# Reshaping a minibinder for a bacterial phosphatase domain

Our target is a bacterial phosphotyrosine protein phosphatase I domain-containing protein.

Target sequence: MSKLLFICSRNKWRSLTAETVLNGVDGHEVRSAGTEPQARVRVTEGHIGWADVIFVMEKKHLRRMQEKFPHALSEKRVICLYIPDEYEYMNADLIQLLQAAVIEYMR

Starting minibinder: QFYRDDYTLKISRSSSLKKLGLYSVEIYDKKKEVSFIYIVDKEQLKEVLKEYGFDPDDYEEYVEELSE

Predicted starting complex, target first:
């Protein structure tokens, strides 16, 4: 069982899709959040402390988290997926990429 | 794995990525102790290598072996 945190900008499409599809699968707990002020759920130090592994969708998301939480991230496994902001919520191609990424880095 | 002063490079491809025509490129930043992992096609792979100071020509044969 692993606690996975998925991060994008606004937590409306990419990271929320990850939470929806992956939470409860294979015993994983999945949460999601965004880096922008207007995000559905803004990322907090609590999210970071909770997670075993953090997946971000772009390099800018990691940089923003490092700027806001420099000490919290120094001990965390962070994986930067290269998934651009081109997918709507629950897009089938996006789901396939997210599932492949989890398989690649968790098994 | 391939090494430079600041970065460790790993290029790999699971069966799932192979079906999608994609590669996994891992850049480990030794100073920041953070991994950057890109899931990219072959052309994007060249761009990532260049961004971190790796010459794509030095890895062309290895990348082709992963495609087999």
């Amino acid at each position: 069982m692993s606690k996975l945190l998925f991060i994008c900008s606004r937590n409306k499409w990419r990271s929320l899709t990850a939470e929806t599809v992956l939470n409860g699968v294979d015993g994983h707990e999945v949460r999601s959040a965004g880096t922008e002020p207007q995000a559905r759920v803004r990322v907090t130090e609590g999210h970071i402390g909770w997670a075993d592994v953090i997946f971000v969708m772009e390099k800018k998301h990691l940089r923003r988290m490092q700027e806001k939480f420099p000490h919290a991230l120094s001990e965390k496994r962070v994986i930067c997926l290269y998934i651009p902001d081109e997918y709507e919520y629950m897009n089938a191609d996006l789901i396939q990429l997210l599932q492949a990424a989890v398989i690649e880095y968790m098994r | 794995q391939f090494y430079r002063d600041d970065y460790t490079l790993k290029i790999s491809r699971s069966s799932s990525l192979k079906k999608l025509g994609l590669y996994s490129v891992e850049i480990y930043d030794k100073k920041k102790e953070v991994s950057f992992i890109y899931i990219v096609d072959k052309e994007q792979l060249k761009e990532v290598l260049k961004e971190y100071g790796f010459d794509p020509d030095d890895y062309e044969e290895y990348v082709e072996e992963l495609s087999e």

Every structure and binding outcome here is a computer prediction, not a measurement.

## 1. Val34→Gly + Glu51→Asp

We begin in the binder's third strand and second helix. The starting design, our first parent, has no reliable placement on the target, so neither residue has an identifiable partner. The pair leaves predicted binding about the same, and the placement stays uncertain.

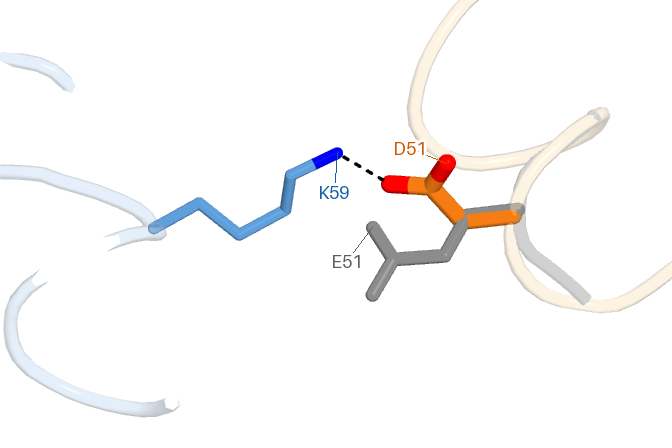
Glu51→Asp beside target Lys59, with the old binder laid onto the new pose; the old side chain is gray, the new one orange and target residues blue. Only one of the repeated predictions is pictured each time, with dashes for its possible hydrogen bonds; the discussion ignores those that don't recur across predictions.

## 2. Lys42→Glu

Next comes a charge reversal in the binder's second helix, again without known contacts. Predicted binding hardly moves, and we have no dependable complex to interpret.

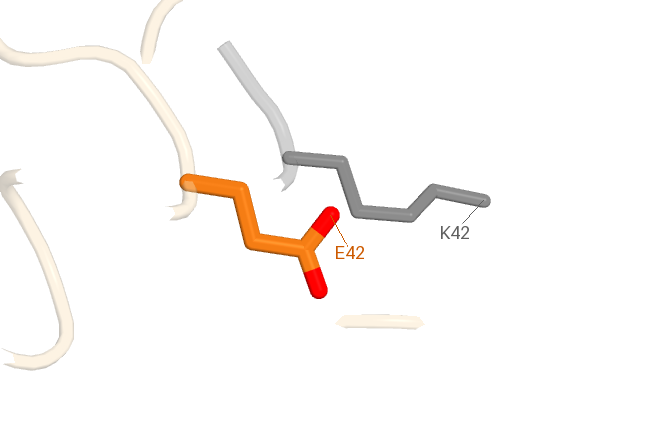
Lys42→Glu, with no target residue near enough to draw.

## 3. Glu26→Asn + Val34→Thr

These replacements put neutral polar side chains in the binder's second and third strands. They are predicted to be tolerated, but how the binder docks remains unresolved.

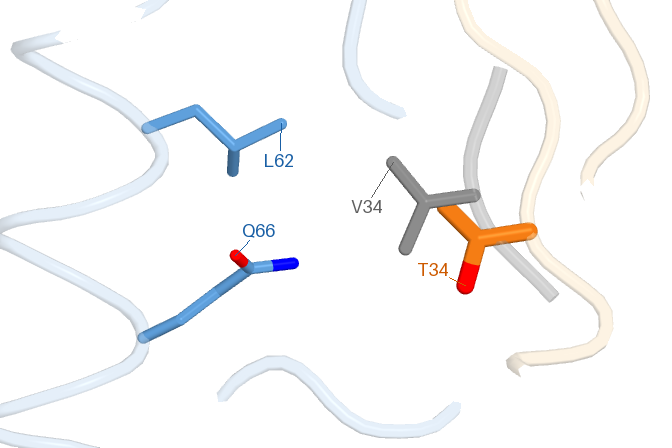
Val34→Thr with target Leu62 and Gln66.

## 4. Leu17→Lys

In the binder's first helix, a leucine with no assigned partner becomes lysine. There is no appreciable predicted gain or loss. Lys17 does form a salt bridge with target Glu104, which apparently is not enough.

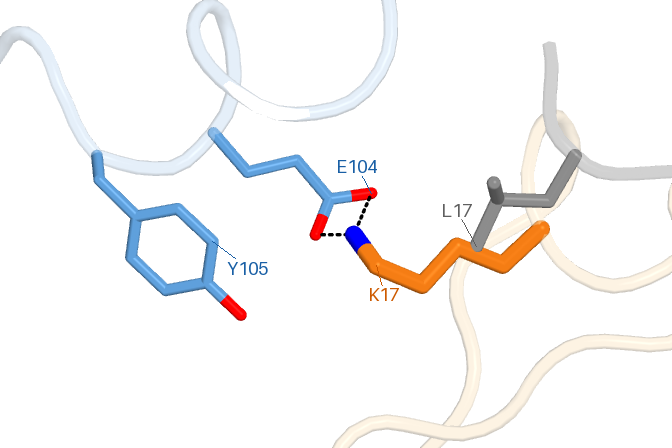
Leu17→Lys with target Glu104 and Tyr105.

## 5. Val34→Thr

Now we see this third-strand replacement alone, still on the starting design. Its predicted effect is neutral, although Thr34 hydrogen-bonds to the backbone of target Leu73.

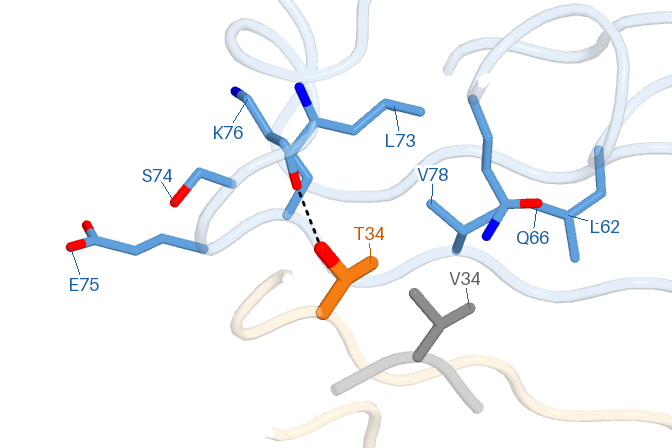
Val34→Thr with target residues including Leu73, Ser74 and Glu75.

## 6. Ser14→Thr + Ser35→Thr

Two binder serines without defined contacts, in a loop and the third strand, each acquire a methyl group. The result is a large predicted gain, and this variant becomes the parent.

Thr14 rests against target Glu104 and hydrogen-bonds to it. Thr35 lies against target Arg77 and makes backbone hydrogen bonds with target Lys76 and Val78. Threonine favors extended strands, so it may help that pairing form, but we cannot divide the credit between the replacements.

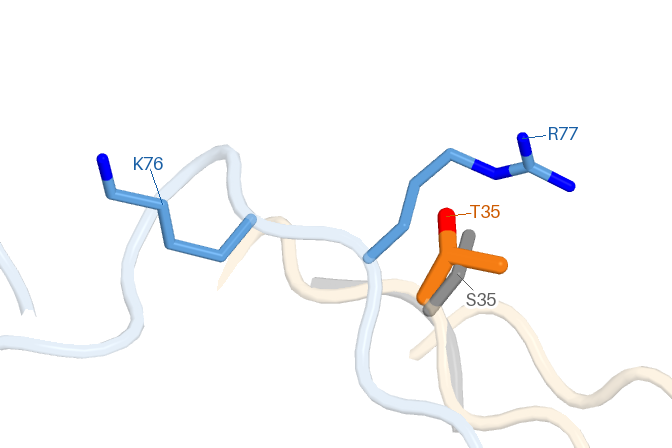
Ser35→Thr with target Lys76 and Arg77, the old binder laid onto the new pose.

## 7. Val34→Asp + Glu51→Asp

In our new parent, Val34 touches target Leu73, and Glu51 forms a salt bridge with target Lys59. Making both aspartate is predicted to impair binding severely, so the parent stays.

The binder no longer docks convincingly. A charge beside leucine may be unwelcome, or the shorter acid may miss the lysine. Glu51→Asp also appeared in the first variant, but there we had no defined interface to lose.

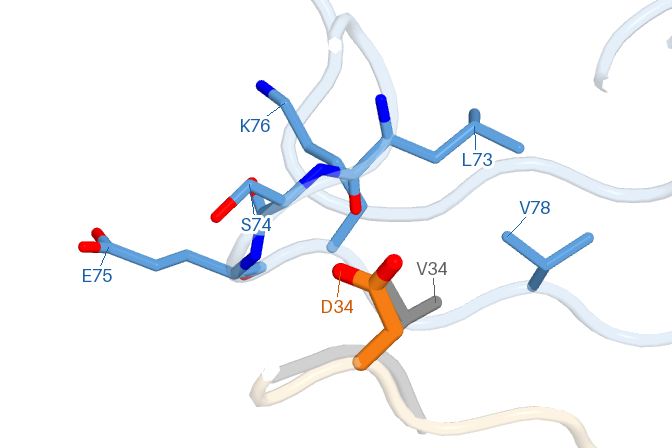
Val34→Asp with target Leu73 through Lys76 and Val78, the variant laid onto the parent's pose.

## 8. Ile39→Gln

Further along the binder's third strand, Ile39 touches target Ile79, Leu81 and Tyr105, and pairs its backbone with target Cys80. Glutamine is predicted to improve binding, and we carry it forward.

It gives up Ile79, keeps the other contacts and adds a hydrogen bond to Tyr105. Its amide plausibly suits a site where a tyrosine hydroxyl borders hydrophobic surface.

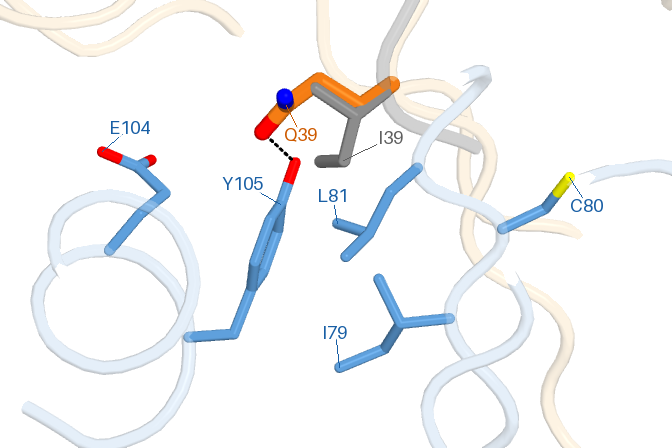
Ile39→Gln with target Ile79, Cys80, Leu81, Glu104 and Tyr105.

## 9. Gln39→Arg

What if that glutamine, lying against target Leu81 and Tyr105, becomes longer and positively charged? We get a poorer predicted binder, and keep glutamine.

Arg39 reaches target Ile79, Ala101 and Glu104, and binder Ser16 gains a hydrogen bond to Glu104. But target Tyr105 loses its contacts with binder positions 24, 37 and 39. That broad withdrawal probably outweighs the additions.

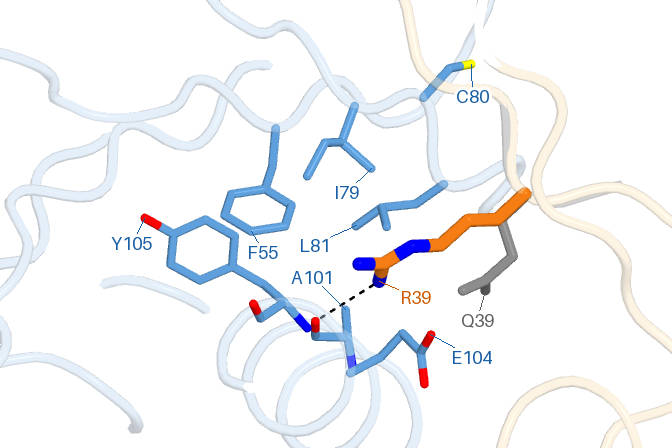
Gln39→Arg with target residues including Ala101, Glu104 and Tyr105.

## 10. Lys32→Met

Lys32, in a binder loop, only grazes target Gln66, Ser74 and Glu75. Methionine is predicted to be tolerated, and the parent stands. A backbone hydrogen bond to Ser74 appears, but this peripheral side chain seems to matter little.

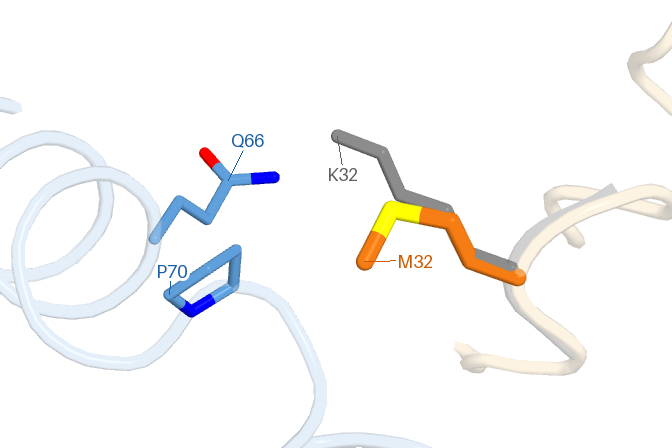
Lys32→Met with target Gln66 and Pro70.

## 11. Tyr38→Asn

Back on the third strand, binder Tyr38 nestles among target Lys59, Leu62, Cys80 and Tyr82. Asparagine is predicted to be highly damaging, and is dropped. No trustworthy placement remains, likely because a small amide cannot cover the surface that the ring does.

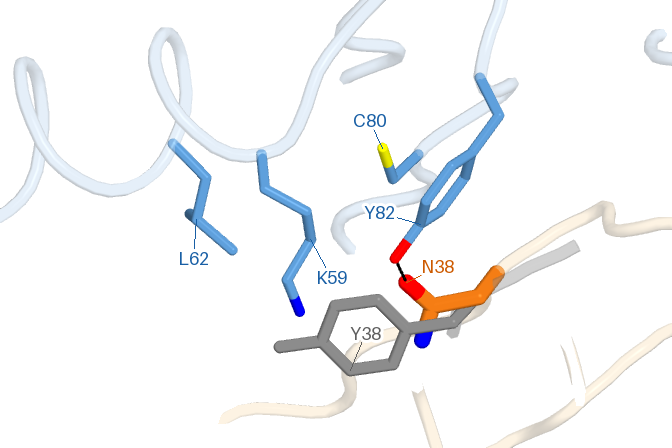
Tyr38→Asn with target Lys59, Leu62, Cys80 and Tyr82.

## 12. Phe36→Tyr + Val40→Ala

On the same binder strand, Phe36 contacts target Leu62, Gln66 and Val78, while Val40 meets target Tyr82. Together the replacements are predicted to stabilize the complex, giving us a new parent.

Tyr36 keeps the ring's contacts and adds a hydrogen bond to Gln66, and Ala40 still touches Tyr82. The hydroxyl is an attractive explanation, though reduced bulk at position 40 could also contribute.

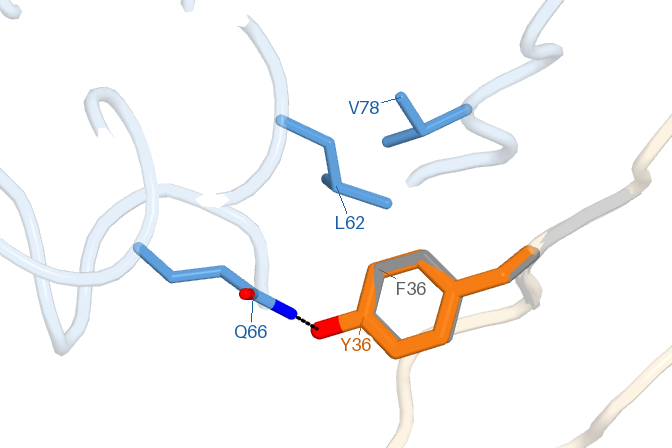
Phe36→Tyr with target Leu62, Gln66 and Val78.

## 13. Tyr38→Leu

Binder Tyr38, still against target Lys59, Leu62, Cys80 and Tyr82, now becomes leucine. The predicted loss is large, so tyrosine stays. Docking again becomes uncertain, suggesting that hydrophobicity alone cannot replace tyrosine's reach and flat shape.

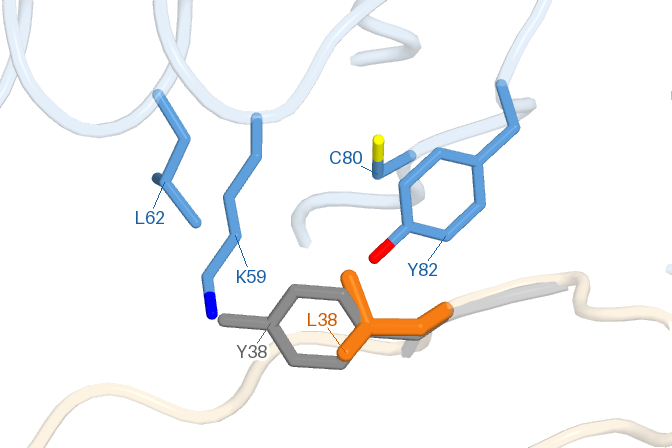
Tyr38→Leu with target Lys59, Leu62, Cys80 and Tyr82.

## 14. Ala40→Ile + Glu51→Phe

Binder Ala40 touches target Tyr82, and binder Glu51 pairs with target Lys59. Bulky hydrophobic replacements at both are predicted to destabilize the complex greatly, and neither is kept.

We have no reliable structure to inspect. Phenylalanine cannot make the salt bridge, and isoleucine may crowd Tyr82; either could be responsible.

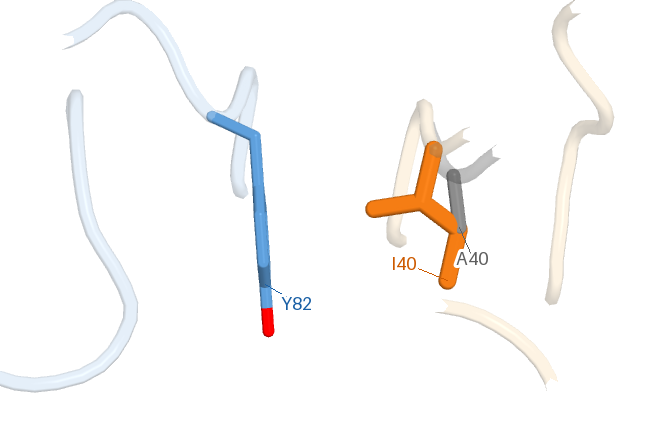
Ala40→Ile with target Tyr82.

## 15. Ala40→Thr + Gln44→Phe

Ala40 and Gln44, from the binder's third strand and second helix, both lean on target Tyr82. This variant is a far poorer predicted binder, and we leave it behind.

Phe44 contacts target Lys59 and Tyr82, but Thr40 has no lasting partner, and binder Tyr38 loses Tyr82. The added bulk may disturb a close fit around that target ring.

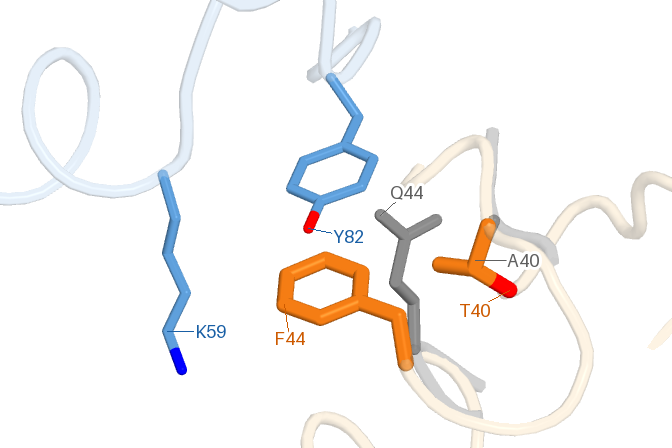
Ala40→Thr + Gln44→Phe with target Lys59 and Tyr82.

## 16. Glu33→Lys

Glu33, in the binder's third strand, pairs its backbone with target Glu75, bringing like charges close. Reversing its charge leaves predicted binding essentially level, so the parent remains.

The backbone bond persists, the like-charge pairing disappears, and binder Lys32 gains a backbone hydrogen bond to target Ser74. Meanwhile, binder Gln39 loses its hydrogen bond to target Tyr105. These changes may cancel, or each may be minor.

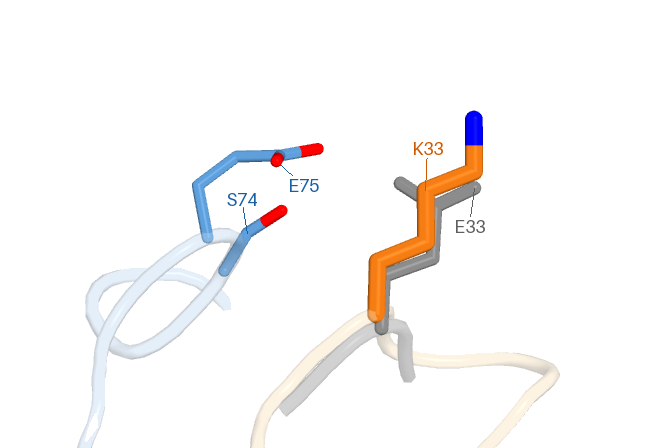
Glu33→Lys with target Ser74 and Glu75.

## 17. Tyr38→Trp + Gln39→Tyr

Recall that binder Tyr38 touches target Lys59, Leu62, Cys80 and Tyr82, while Gln39 engages target Cys80, Leu81 and Tyr105. Enlarging both is predicted to impair binding, and we keep the parent.

Trp38 loses Lys59. Tyr39 shifts toward target Ile79, Ala101 and Glu104, and Tyr105 again loses binder positions 24, 37 and 39. The resemblance to arginine suggests a shared cause, though tryptophan may also cost something.

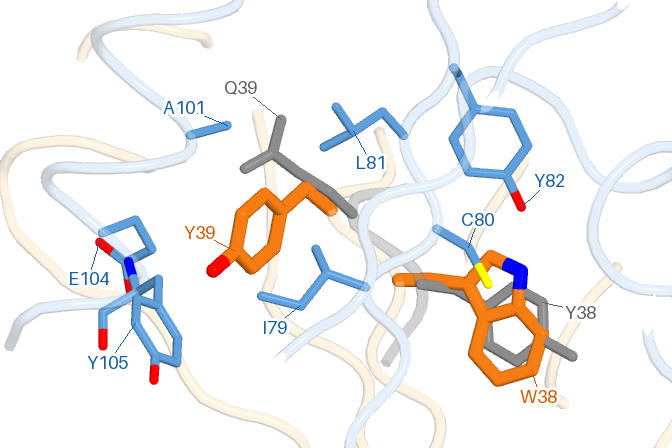
Tyr38→Trp + Gln39→Tyr with target Ile79 through Tyr82, Ala101, Glu104 and Tyr105.

## What this target wants

Our best design combines Ser14→Thr + Ser35→Thr + Phe36→Tyr + Ile39→Gln + Val40→Ala, and is a far better predicted binder than the start.

Final sequence: QFYRDDYTLKISRTSSLKKLGLYSVEIYDKKKEVTYIYQADKEQLKEVLKEYGFDPDDYEEYVEELSE

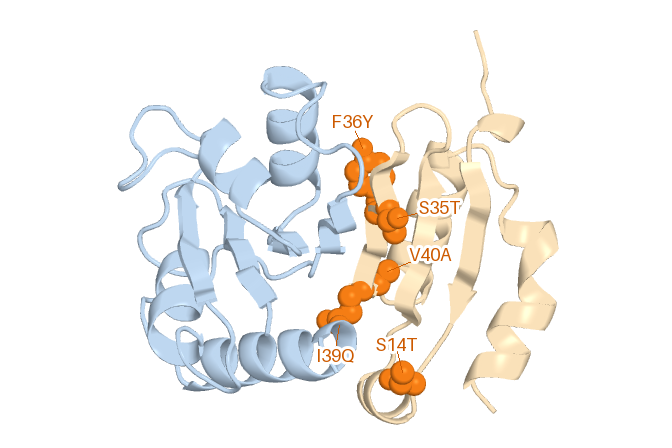
The final complex, with the target pale blue, the binder pale orange and side chains that differ from the start as orange spheres.

The predictions favor a binder strand whose positions 33, 35, 37 and 39 pair with the target backbone from Glu75 to Cys80. Threonines at binder positions 14 and 35, introduced together, bring the largest predicted gain.

Along that strand, they favor tyrosine at 38 between target Lys59 and Tyr82, and neutral glutamine at 39 beside target Tyr105. Tyrosine at 36, reaching target Gln66, is favored together with a small alanine at 40. The best design also retains hydrophobic Val34 against target Leu73, Gln44 against target Tyr82 and acidic Glu51 opposite target Lys59, although their individual contributions to this interface are untested.

What should we avoid? The predictions argue against smaller, nonaromatic residues at binder position 38, large residues at 39 that abandon target Tyr105, and probably extra bulk around target Tyr82. Judge each new contact by what it displaces as well as what it adds.